The target was an IS30 family transposase from Corynebacterium, possibly represented by a single domain, and the binder was a 64-residue minibinder.

Target sequence: MNISLRPAEANDRAVPGHWEGDLIIGADGTSALATLVERRSRFVLLGRLGTDHTATSVNEVMVRMIRRLKESMDTTISTLTWDQGVEFAKHTEFSVAENIQVFFAYPHSPWQRGSNERMNRDIRFYFPKGTNFTDVTDQEVAEAEALLNNRPRVVLDGLTPREVISGVIHDAMTA

Starting binder sequence: MDYDYEKFLKSMQDYSLEEYEAMLPALIFRYRFSKRTGNKEGTEVFKRAIKEVKEFIKEKKAEQ

Predicted starting complex, target first:
């Protein structure tokens, strides 16, 4: 579904439950890192694809990432916006199984995906260009995810993504 | 191409104390990752960056 059909509250970073997803391809062209970022909190989930990034493998890692989140906290997942549909060819099956509305960004519209690109830059600090995700351990992915989620952010008024997604709210968000 | 270490080091100059403190675990991760994967340039750069950030944090805390 095209991003222009996404509910208006998903464009407003103040509403929880609206996520952006992307696939960072390893330098080997076969391994990858799946990324999900919540627009309000900047909370990130990372999933390693060590051997391939087929539609089946992408769907499987995405389901595990969502289920891990749901098991660890009581949070809302309403929409997911993805860069391109090729990697996420099973998006309809995912959407029905997880009860999440999936949207796709226009190819040449980086303003539609601004938070995802900024977060991808932050993720690339931990896993720079040239990384093969076959060589990355699951522990390293989990450690990077925890570091990203426990890092205070200026855009969150000094709160961490984990604090914001857990319901810590500053006066600016209530005013 | 390789990570632009000089651009990264320049970006640190305007960080708050809280940002410097949050950066230290990230630098330690990159040091360990570089060392494990045989990236000698990254190993040396992040070893130095860790030292410099620790000095910045110490100096900033002394100003408070």
């Amino acid at each position: 579904m095209n991003i222009s059909l996404r509910p208006a509250e998903a464009n407003d970073r103040a509403v929880p439950g609206h996520w952006e997803g992307d696939l960072i391809i390893g330098a080997d062209g076969t391994s990858a890192l799946a990324t999900l970022v919540e627009r309000r909190s900047r909370f990130v989930l990372l999933g390693r694809l060590g051997t391939d990034h087929t539609a089946t493998s992408v769907n499987e890692v995405m389901v595990r990432m969502i289920r891990r989140l749901k098991e660890s906290m009581d949070t809302t997942i309403s929409t997911l916006t993805w860069d391109q549909g090729v990697e996420f060819a099973k998006h309809t099956e995912f959407s029905v199984a997880e009860n999440i509305q999936v949207f796709f960004a226009y190819p040449h519209s980086p303003w539609q995906r601004g938070s995802n690109e900024r977060m991808n830059r932050d993720i690339r600090f931990y896993f720079p260009k040239g990384t093969n995700f076959t060589d990355v351990t699951d522990q390293e992915v989990a450690e990077a995810e925890a570091l990203l989620n426990n890092r205070p952010r200026v855009v969150l008024d000094g709160l961490t993504p984990r604090e914001v997604i857990s319901g810590v709210i500053h006066d600016a968000m209530t005013a | 191409m390789d990570y632009d270490y000089e651009k990264f080091l320049k970006s640190m100059q305007d960080y708050s104390l809280e940002e410097y403190e949050a950066m230290l675990p990230a630098l330690i991760f990159r040091y360990r990752f570089s060392k494990r994967t045989g990236n000698k340039e990254g190993t040396e750069v992040f070893k130095r960056a860790i030292k410099e950030v620790k000095e910045f944090i110490k100096e900033k805390k002394a100003e408070q």

The site combined an aromatic stretch of the target (F125, Y126 and F127, followed by P128), a helical face bearing E140, E143, A144 and L147, and loops containing D135, V136 and P152. The binder engaged it mainly through helix 2, where F29 and F33 supplied aromatic contacts and R30, R32 and R36 supplied hydrogen bonds or salt bridges. All structures and binding effects described here were predicted by computation, not measured in a laboratory. Each variant was built on and compared with the incumbent, the best design up to that point, and all mutations were in the binder.

## Variant 1: position 29

Mutating F to H at position 29 ranked lower than the starting design. In helix 2, F29 lay against target Y126, F127, E140, E143, A144 and L147. Histidine added a hydrogen bond to E143 but lost F127 and A144, suggesting that a polar bond could not make up for poorer filling of this partly hydrophobic pocket.

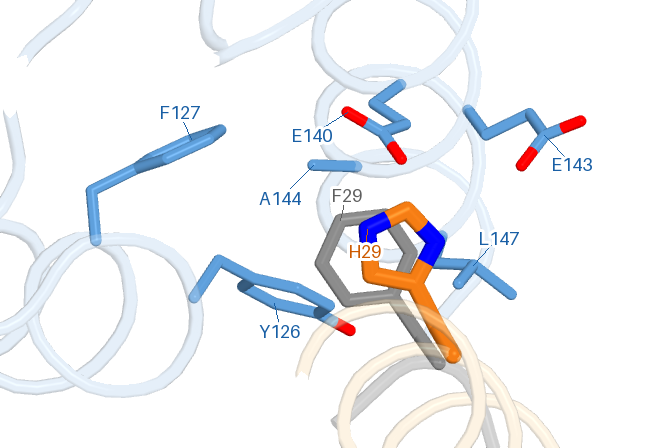
F to H at binder position 29 near target Y126, F127, E140, E143, A144 and L147, with the old side chain gray, the new one orange and target residues blue. Only one of the repeated predictions is pictured each time, with dashes for its possible hydrogen bonds; the text goes by what most predictions agree on, which may be fewer bonds.

## Variant 2: positions 8 and 22

With F to Y at position 8 and A to L at position 22, the modelled interface deteriorated sharply. Y8, in helix 1, kept the contact with target F125. In helix 2, A22 had only grazed target R151 and P152, whereas L22 rested against P152. These contacts did not explain the decline, and neither mutation was tested alone.

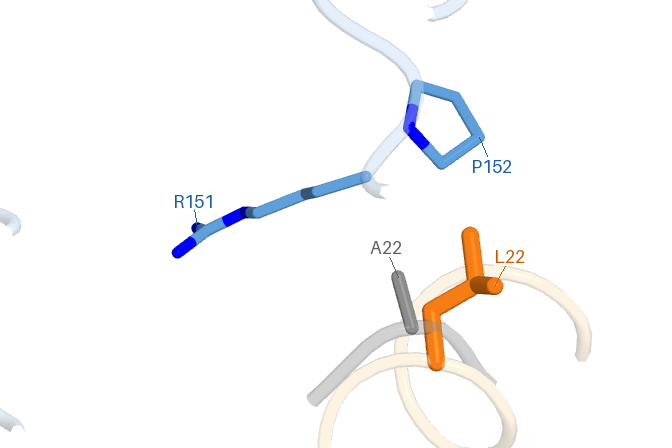
A to L at binder position 22, beside target R151 and P152.

## Variant 3: position 29

Changing F to M at position 29 made the modelled interaction much weaker. Methionine reached the same target residues as phenylalanine except F127. Histidine had also missed that residue, so hydrophobicity alone seemed insufficient: the pocket probably suited the broad, rigid phenyl ring better than a flexible chain.

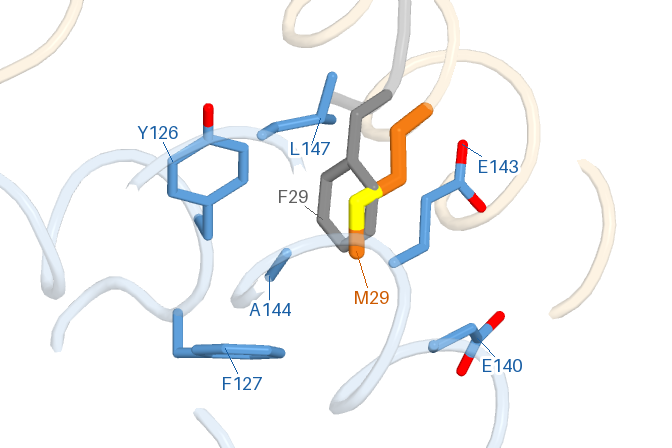
F to M at binder position 29, among target Y126, F127, E140, E143, A144 and L147.

## Variant 4: positions 30 and 36

The variant carrying R to F at position 30 and R to Q at position 36 ranked far lower. R30 had hydrogen-bonded to the backbone of target F125 while lying along F125, Y126 and P128. R36 had bonded to the target D135 backbone and formed a salt bridge with E140. The variant could not be placed reliably, so its contacts were unknown. Removing both positive charges beside an acidic surface was a plausible cause.

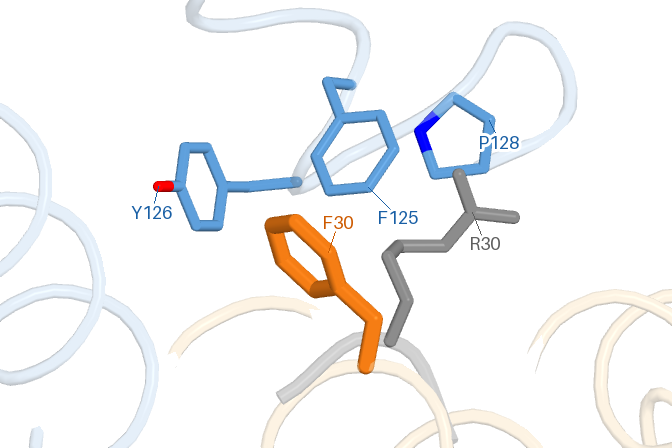
R to F at binder position 30 near target F125, Y126 and P128, with the variant overlaid on the earlier design's pose.

## Variant 5: positions 8 and 26

The modelled interface deteriorated with F to I at position 8 and A to V at position 26. I8 still touched target F125, and V26, in helix 2, still touched F125 and Y126. With the partners unchanged, the contacts offered no clear explanation, although branched side chains may have fitted less well against these rings.

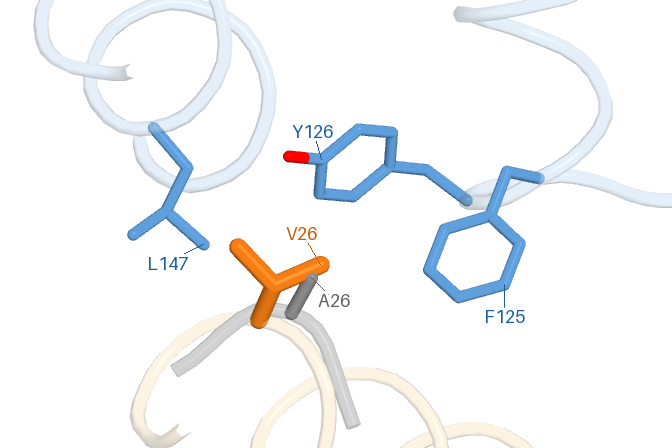
A to V at binder position 26, with target F125, Y126 and L147.

## Variant 6: positions 33 and 36

Combining F to H at position 33 with R to T at position 36 gave a lower-ranking variant. F33 had covered target V136 and E140; H33 hydrogen-bonded to E140 but left V136. The short T36 held no consistent contact, giving up the arginine's links to D135 and E140.

The binder also shifted. Its Y15 and A22 reached target F125 and its E19 paired with target R121, while R30 lost its hold on F125. The new contacts apparently did not offset the losses.

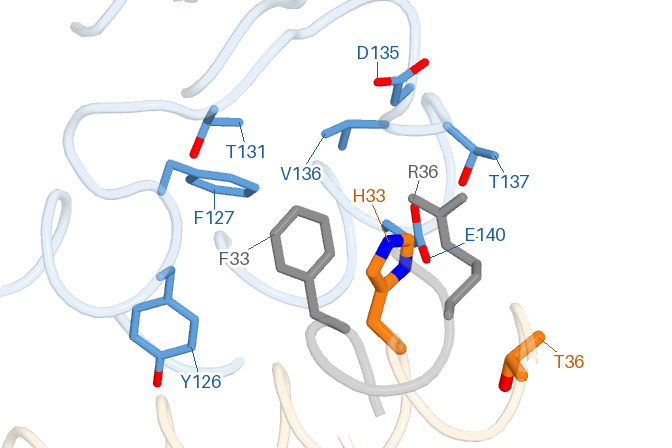
F to H at binder position 33 and R to T at position 36, near target Y126, F127, D135, V136 and E140.

## Variant 7: positions 19 and 30

After E to L at position 19 and R to H at position 30, the modelled interaction was much weaker. In helix 2, E19 had only brushed target V154, and L19 found no stable partner. H30 kept the backbone hydrogen bond to target F125 and the contacts with Y126 and P128, but no longer lay against F125, and the binder moved. Preserving that hydrogen bond was therefore not enough in this pairing.

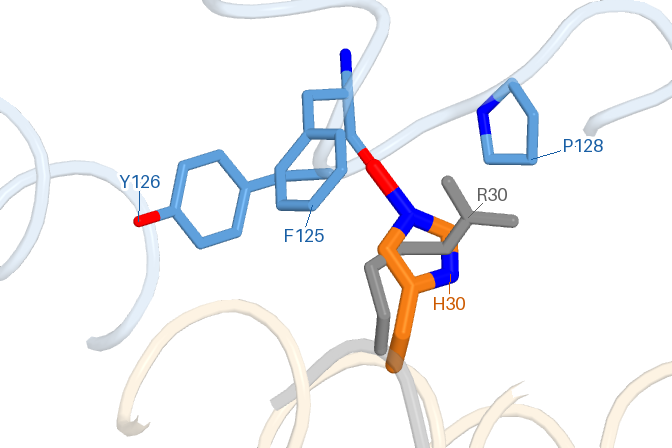
R to H at binder position 30, facing target F125, Y126 and P128.

## Variant 8: positions 30 and 33

R to I at position 30 together with F to H at position 33 left the ranking about the same. I30 retained target Y126 and P128 but lost F125, hydrogen bond included. H33 touched target D135, V136 and E140 and hydrogen-bonded to E140.

In a shifted pose, binder F29 left target L147, binder Y15 met F125, and binder E18 gained a salt bridge to R118 and a hydrogen bond to the V154 backbone. These gains may have compensated for the missing arginine. The starting design remained the incumbent.

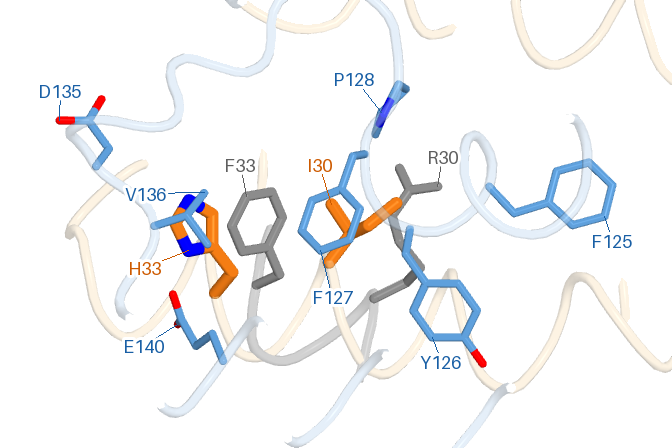
R to I at binder position 30 and F to H at position 33, with target F125 to P128, D135, V136 and E140.

## Variant 9: positions 18 and 26

The modelled interface improved with E to R at position 18 and A to S at position 26. In helix 2, E18 had simply rested on target P152. R18 kept that contact and added a hydrogen bond to the G158 backbone and a salt bridge with E163, as suits a long, positive side chain near an acidic one. S26 gave up alanine's contact with target F125 but stayed against Y126 and hydrogen-bonded to it.

Binder E19, P25 and F33 also gained contacts with target P152, L147 and F127, respectively. Either mutation, or both, could have produced the gain. Both were carried forward in the new incumbent.

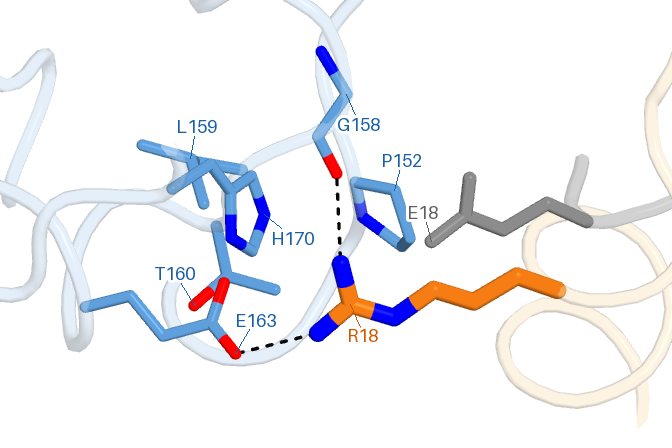
E to R at binder position 18, near target P152, G158, L159, T160 and E163.

## Variant 10: position 8

Mutating F to W at position 8 made little difference to the modelled interaction. Unlike F8, the larger W8 did not stay in contact with target F125, and binder Y3 also lost touch with that ring. These peripheral contacts therefore appeared to contribute little.

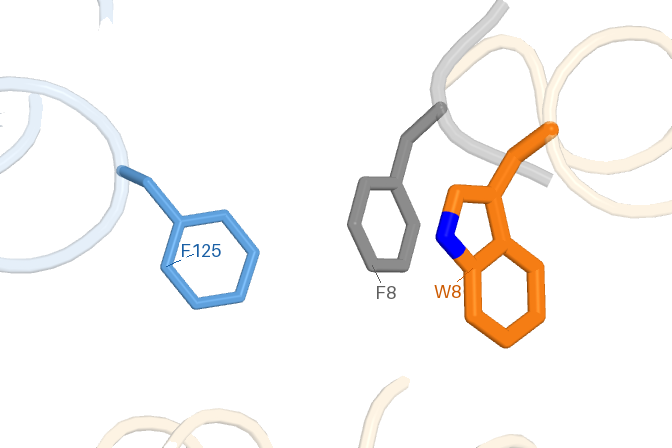
F to W at binder position 8, shown with target F125.

## Variant 11: position 39

The variant with N to M at position 39 ranked about level with the incumbent. N39, in a binder loop, had no consistent partner, whereas M39 reached target P128. Binder M23 gained contact with target F125 as Y3 lost it. The added nonpolar contact at the rim brought no evident benefit, and the mutation was not kept.

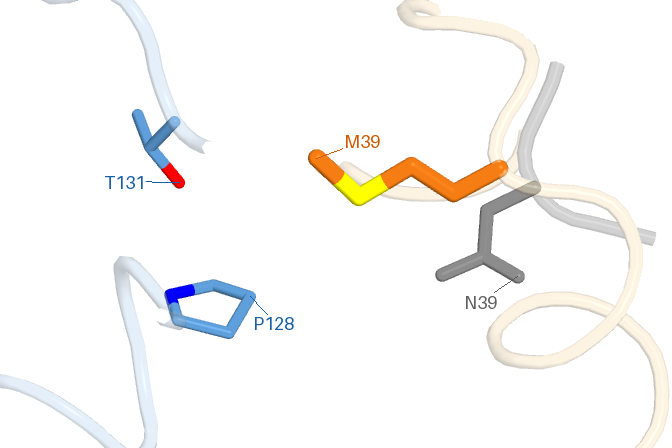
N to M at binder position 39, near target P128 and T131.

## Variant 12: positions 2 and 33

With D to Y at position 2 and F to L at position 33, the ranking was essentially unchanged. D2, in the binder's N-terminal loop, had grazed target K129, and Y2 made no lasting contact. F33 had lain against target F127, V136 and E140, while L33 only skimmed Y126 and E140. Binder Y3 again left F125. As in variant 8, the phenyl ring at position 33 appeared replaceable, at least alongside another mutation.

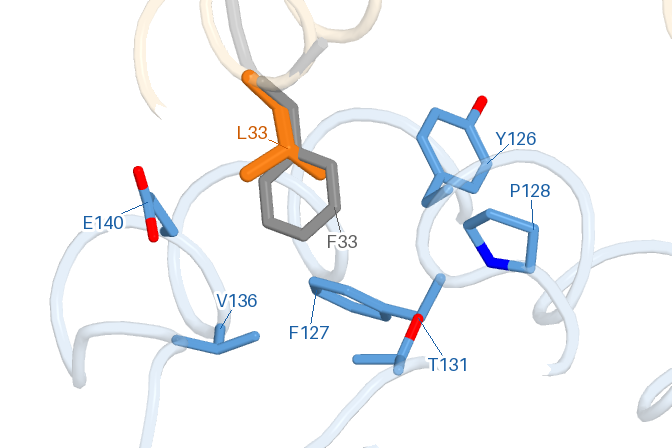
F to L at binder position 33, with target Y126, F127, P128, V136 and E140.

## Variant 13: positions 29 and 30

F to W at position 29 combined with R to Y at position 30 ranked far lower. W29 kept most of the pocket contacts, including target F127, and hydrogen-bonded to E143. Y30 touched target Y126 and P128 but lost both the contact and the backbone bond with F125, and binder F33 lost F127. Crowding by the larger ring, loss of the arginine, or both may have been responsible.

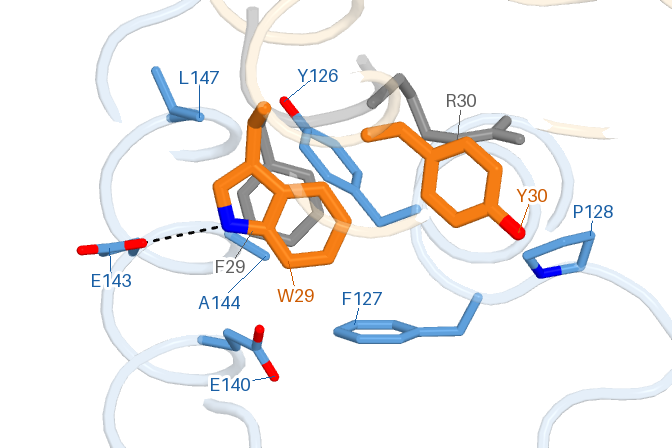
F to W at binder position 29 and R to Y at position 30, against target Y126, F127, P128, E140, E143, A144 and L147.

## Variant 14: positions 30 and 46

The modelled interaction became much weaker with R to Y at position 30 and F to M at position 46. Y30 again kept only target Y126 and P128. In helix 3, F46 had rested against target F125, which M46 scarcely reached, and binder F29 lost target A144. Both variants containing Y30 fared poorly, which cast suspicion on the tyrosine without isolating its effect.

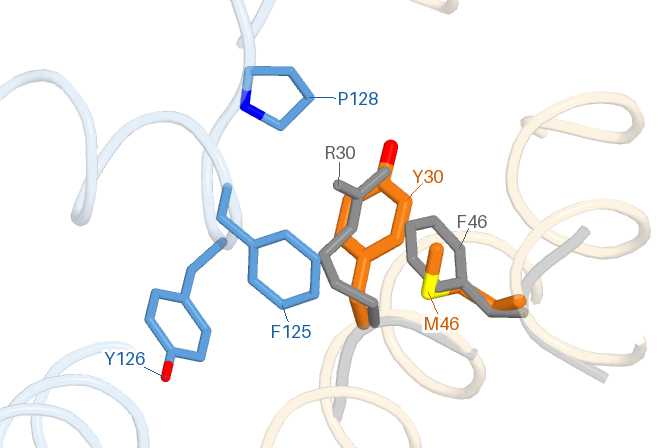
R to Y at binder position 30 and F to M at position 46, around target F125, Y126 and P128.

## Variant 15: position 49

The single mutation A to L at position 49 ranked higher. Neither residue at this helix 3 position held a contact with the target. Elsewhere, binder M23 gained contact with target F125 while Y3 and L27 lost it, but a similar exchange in variant 11 had brought no gain, so the contacts did not explain the result. Leucine may have improved packing between the binder's own helices. This variant became the incumbent, carrying R18, S26 and L49.

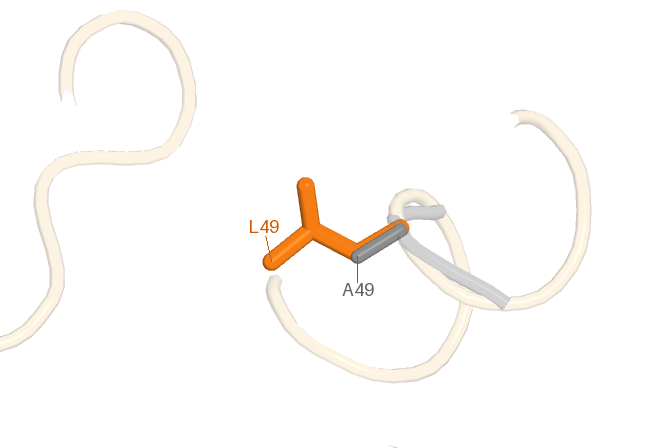
A to L at binder position 49, with no target residue close enough to be drawn.

## Variant 16: positions 18 and 30

With R to L at position 18 and R to E at position 30, the modelled interface deteriorated severely. No dependable binding arrangement was predicted. Leucine could not reproduce the polar bonds of R18 to target G158 and E163, and glutamate could not donate the hydrogen bond that R30 had made to the target F125 backbone. Losing these interactions while making the binder more negative probably accounted for the decline.

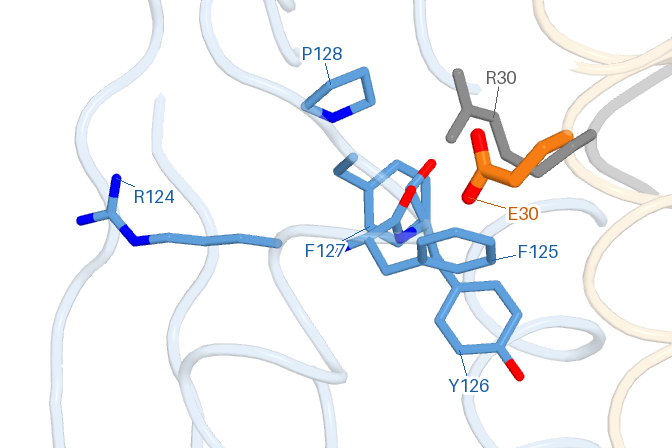
R to E at binder position 30, beside target R124, F125, Y126, F127 and P128.

## Variant 17: position 23

Changing M to L at position 23 left the modelled interaction about as strong as before. In helix 2, M23 had touched target F125, whereas L23 only brushed R151. The methionine contact thus seemed dispensable and was unlikely to explain the gain in variant 15.

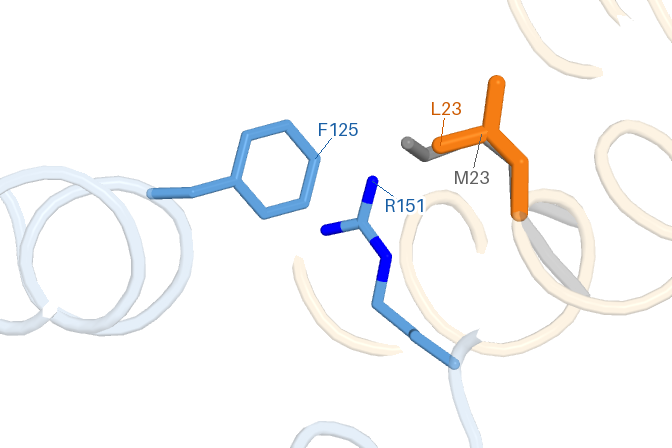
M to L at binder position 23, with target F125 and R151.

## Variant 18: position 39

N to M at position 39, now on the incumbent containing L49, produced no appreciable change in rank. Methionine again reached target P128 where asparagine had no steady partner, consistent with a rim position of little importance.

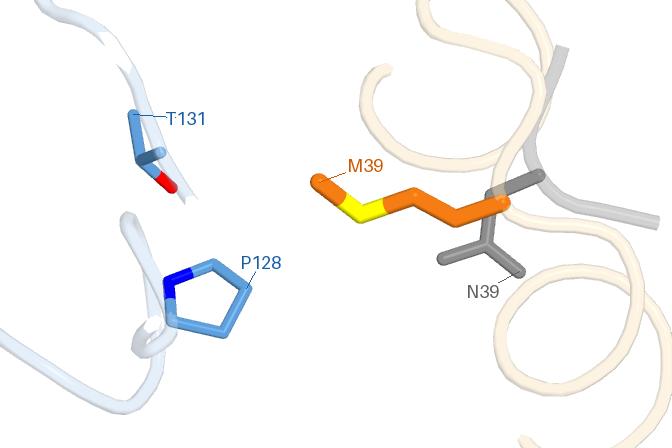
N to M at binder position 39 in the design containing L49, near target P128 and T131.

## Variant 19: positions 23 and 25

The variant with M to L at position 23 and P to K at position 25 ranked on a par with the incumbent. L23 again traded target F125 for a glancing contact with R151. In helix 2, P25 had lain against target L147, which K25 only grazed. Binder A22 moved from target P152 to R151, and F8 lost F125. These edge contacts seemed tolerant of rearrangement, and neither mutation was kept.

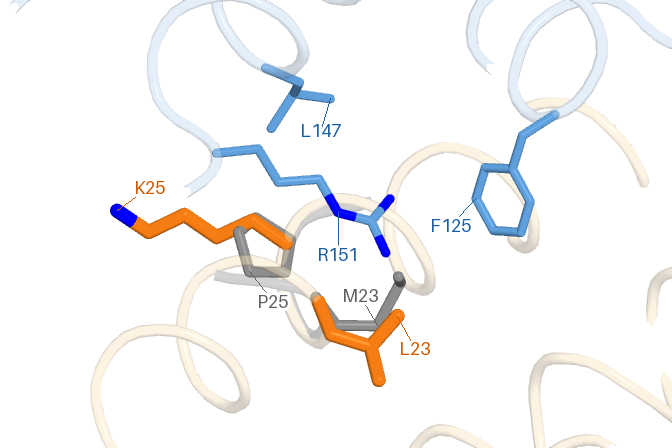
M to L at binder position 23 and P to K at position 25, with target F125, L147 and R151.

## Final design and target preferences

The best design overall was variant 15, with E to R at position 18, A to S at position 26 and A to L at position 49. It ranked higher than the start, and its interface was predicted with confidence.

Final binder sequence: MDYDYEKFLKSMQDYSLREYEAMLPSLIFRYRFSKRTGNKEGTEVFKRLIKEVKEFIKEKKAEQ

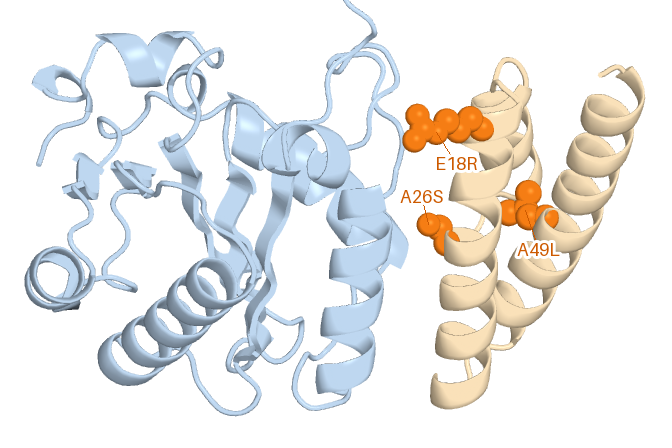
The final complex, with the target pale blue, the binder pale orange and the side chains that differ from the start as orange spheres.

The predictions favored an interface carried by binder helix 2 and centered on phenylalanine at position 29, filling the pocket lined by target Y126, F127, A144 and L147. Around it they favored arginines reaching acidic side chains or backbone: R18 to target E163 and G158, R30 to F125, and R36 to E140 and D135. The evidence for these came only from paired mutations, and R32, which paired with target E143, was never varied. A small hydrogen-bonding serine at position 26 was favored together with R18, as was leucine at position 49, away from the target.

The predictions argued against replacing F29 and, in general, against removing those arginines. Aromatic or acidic residues at position 30 appeared only in variants that ranked far lower, and isoleucine was tolerated there only with H33 and a shifted pose. Positions 23, 25, 33 and 39 accepted some substitution, as did position 8 with tryptophan, but extra nonpolar contact at the rim did not by itself strengthen the predicted binding.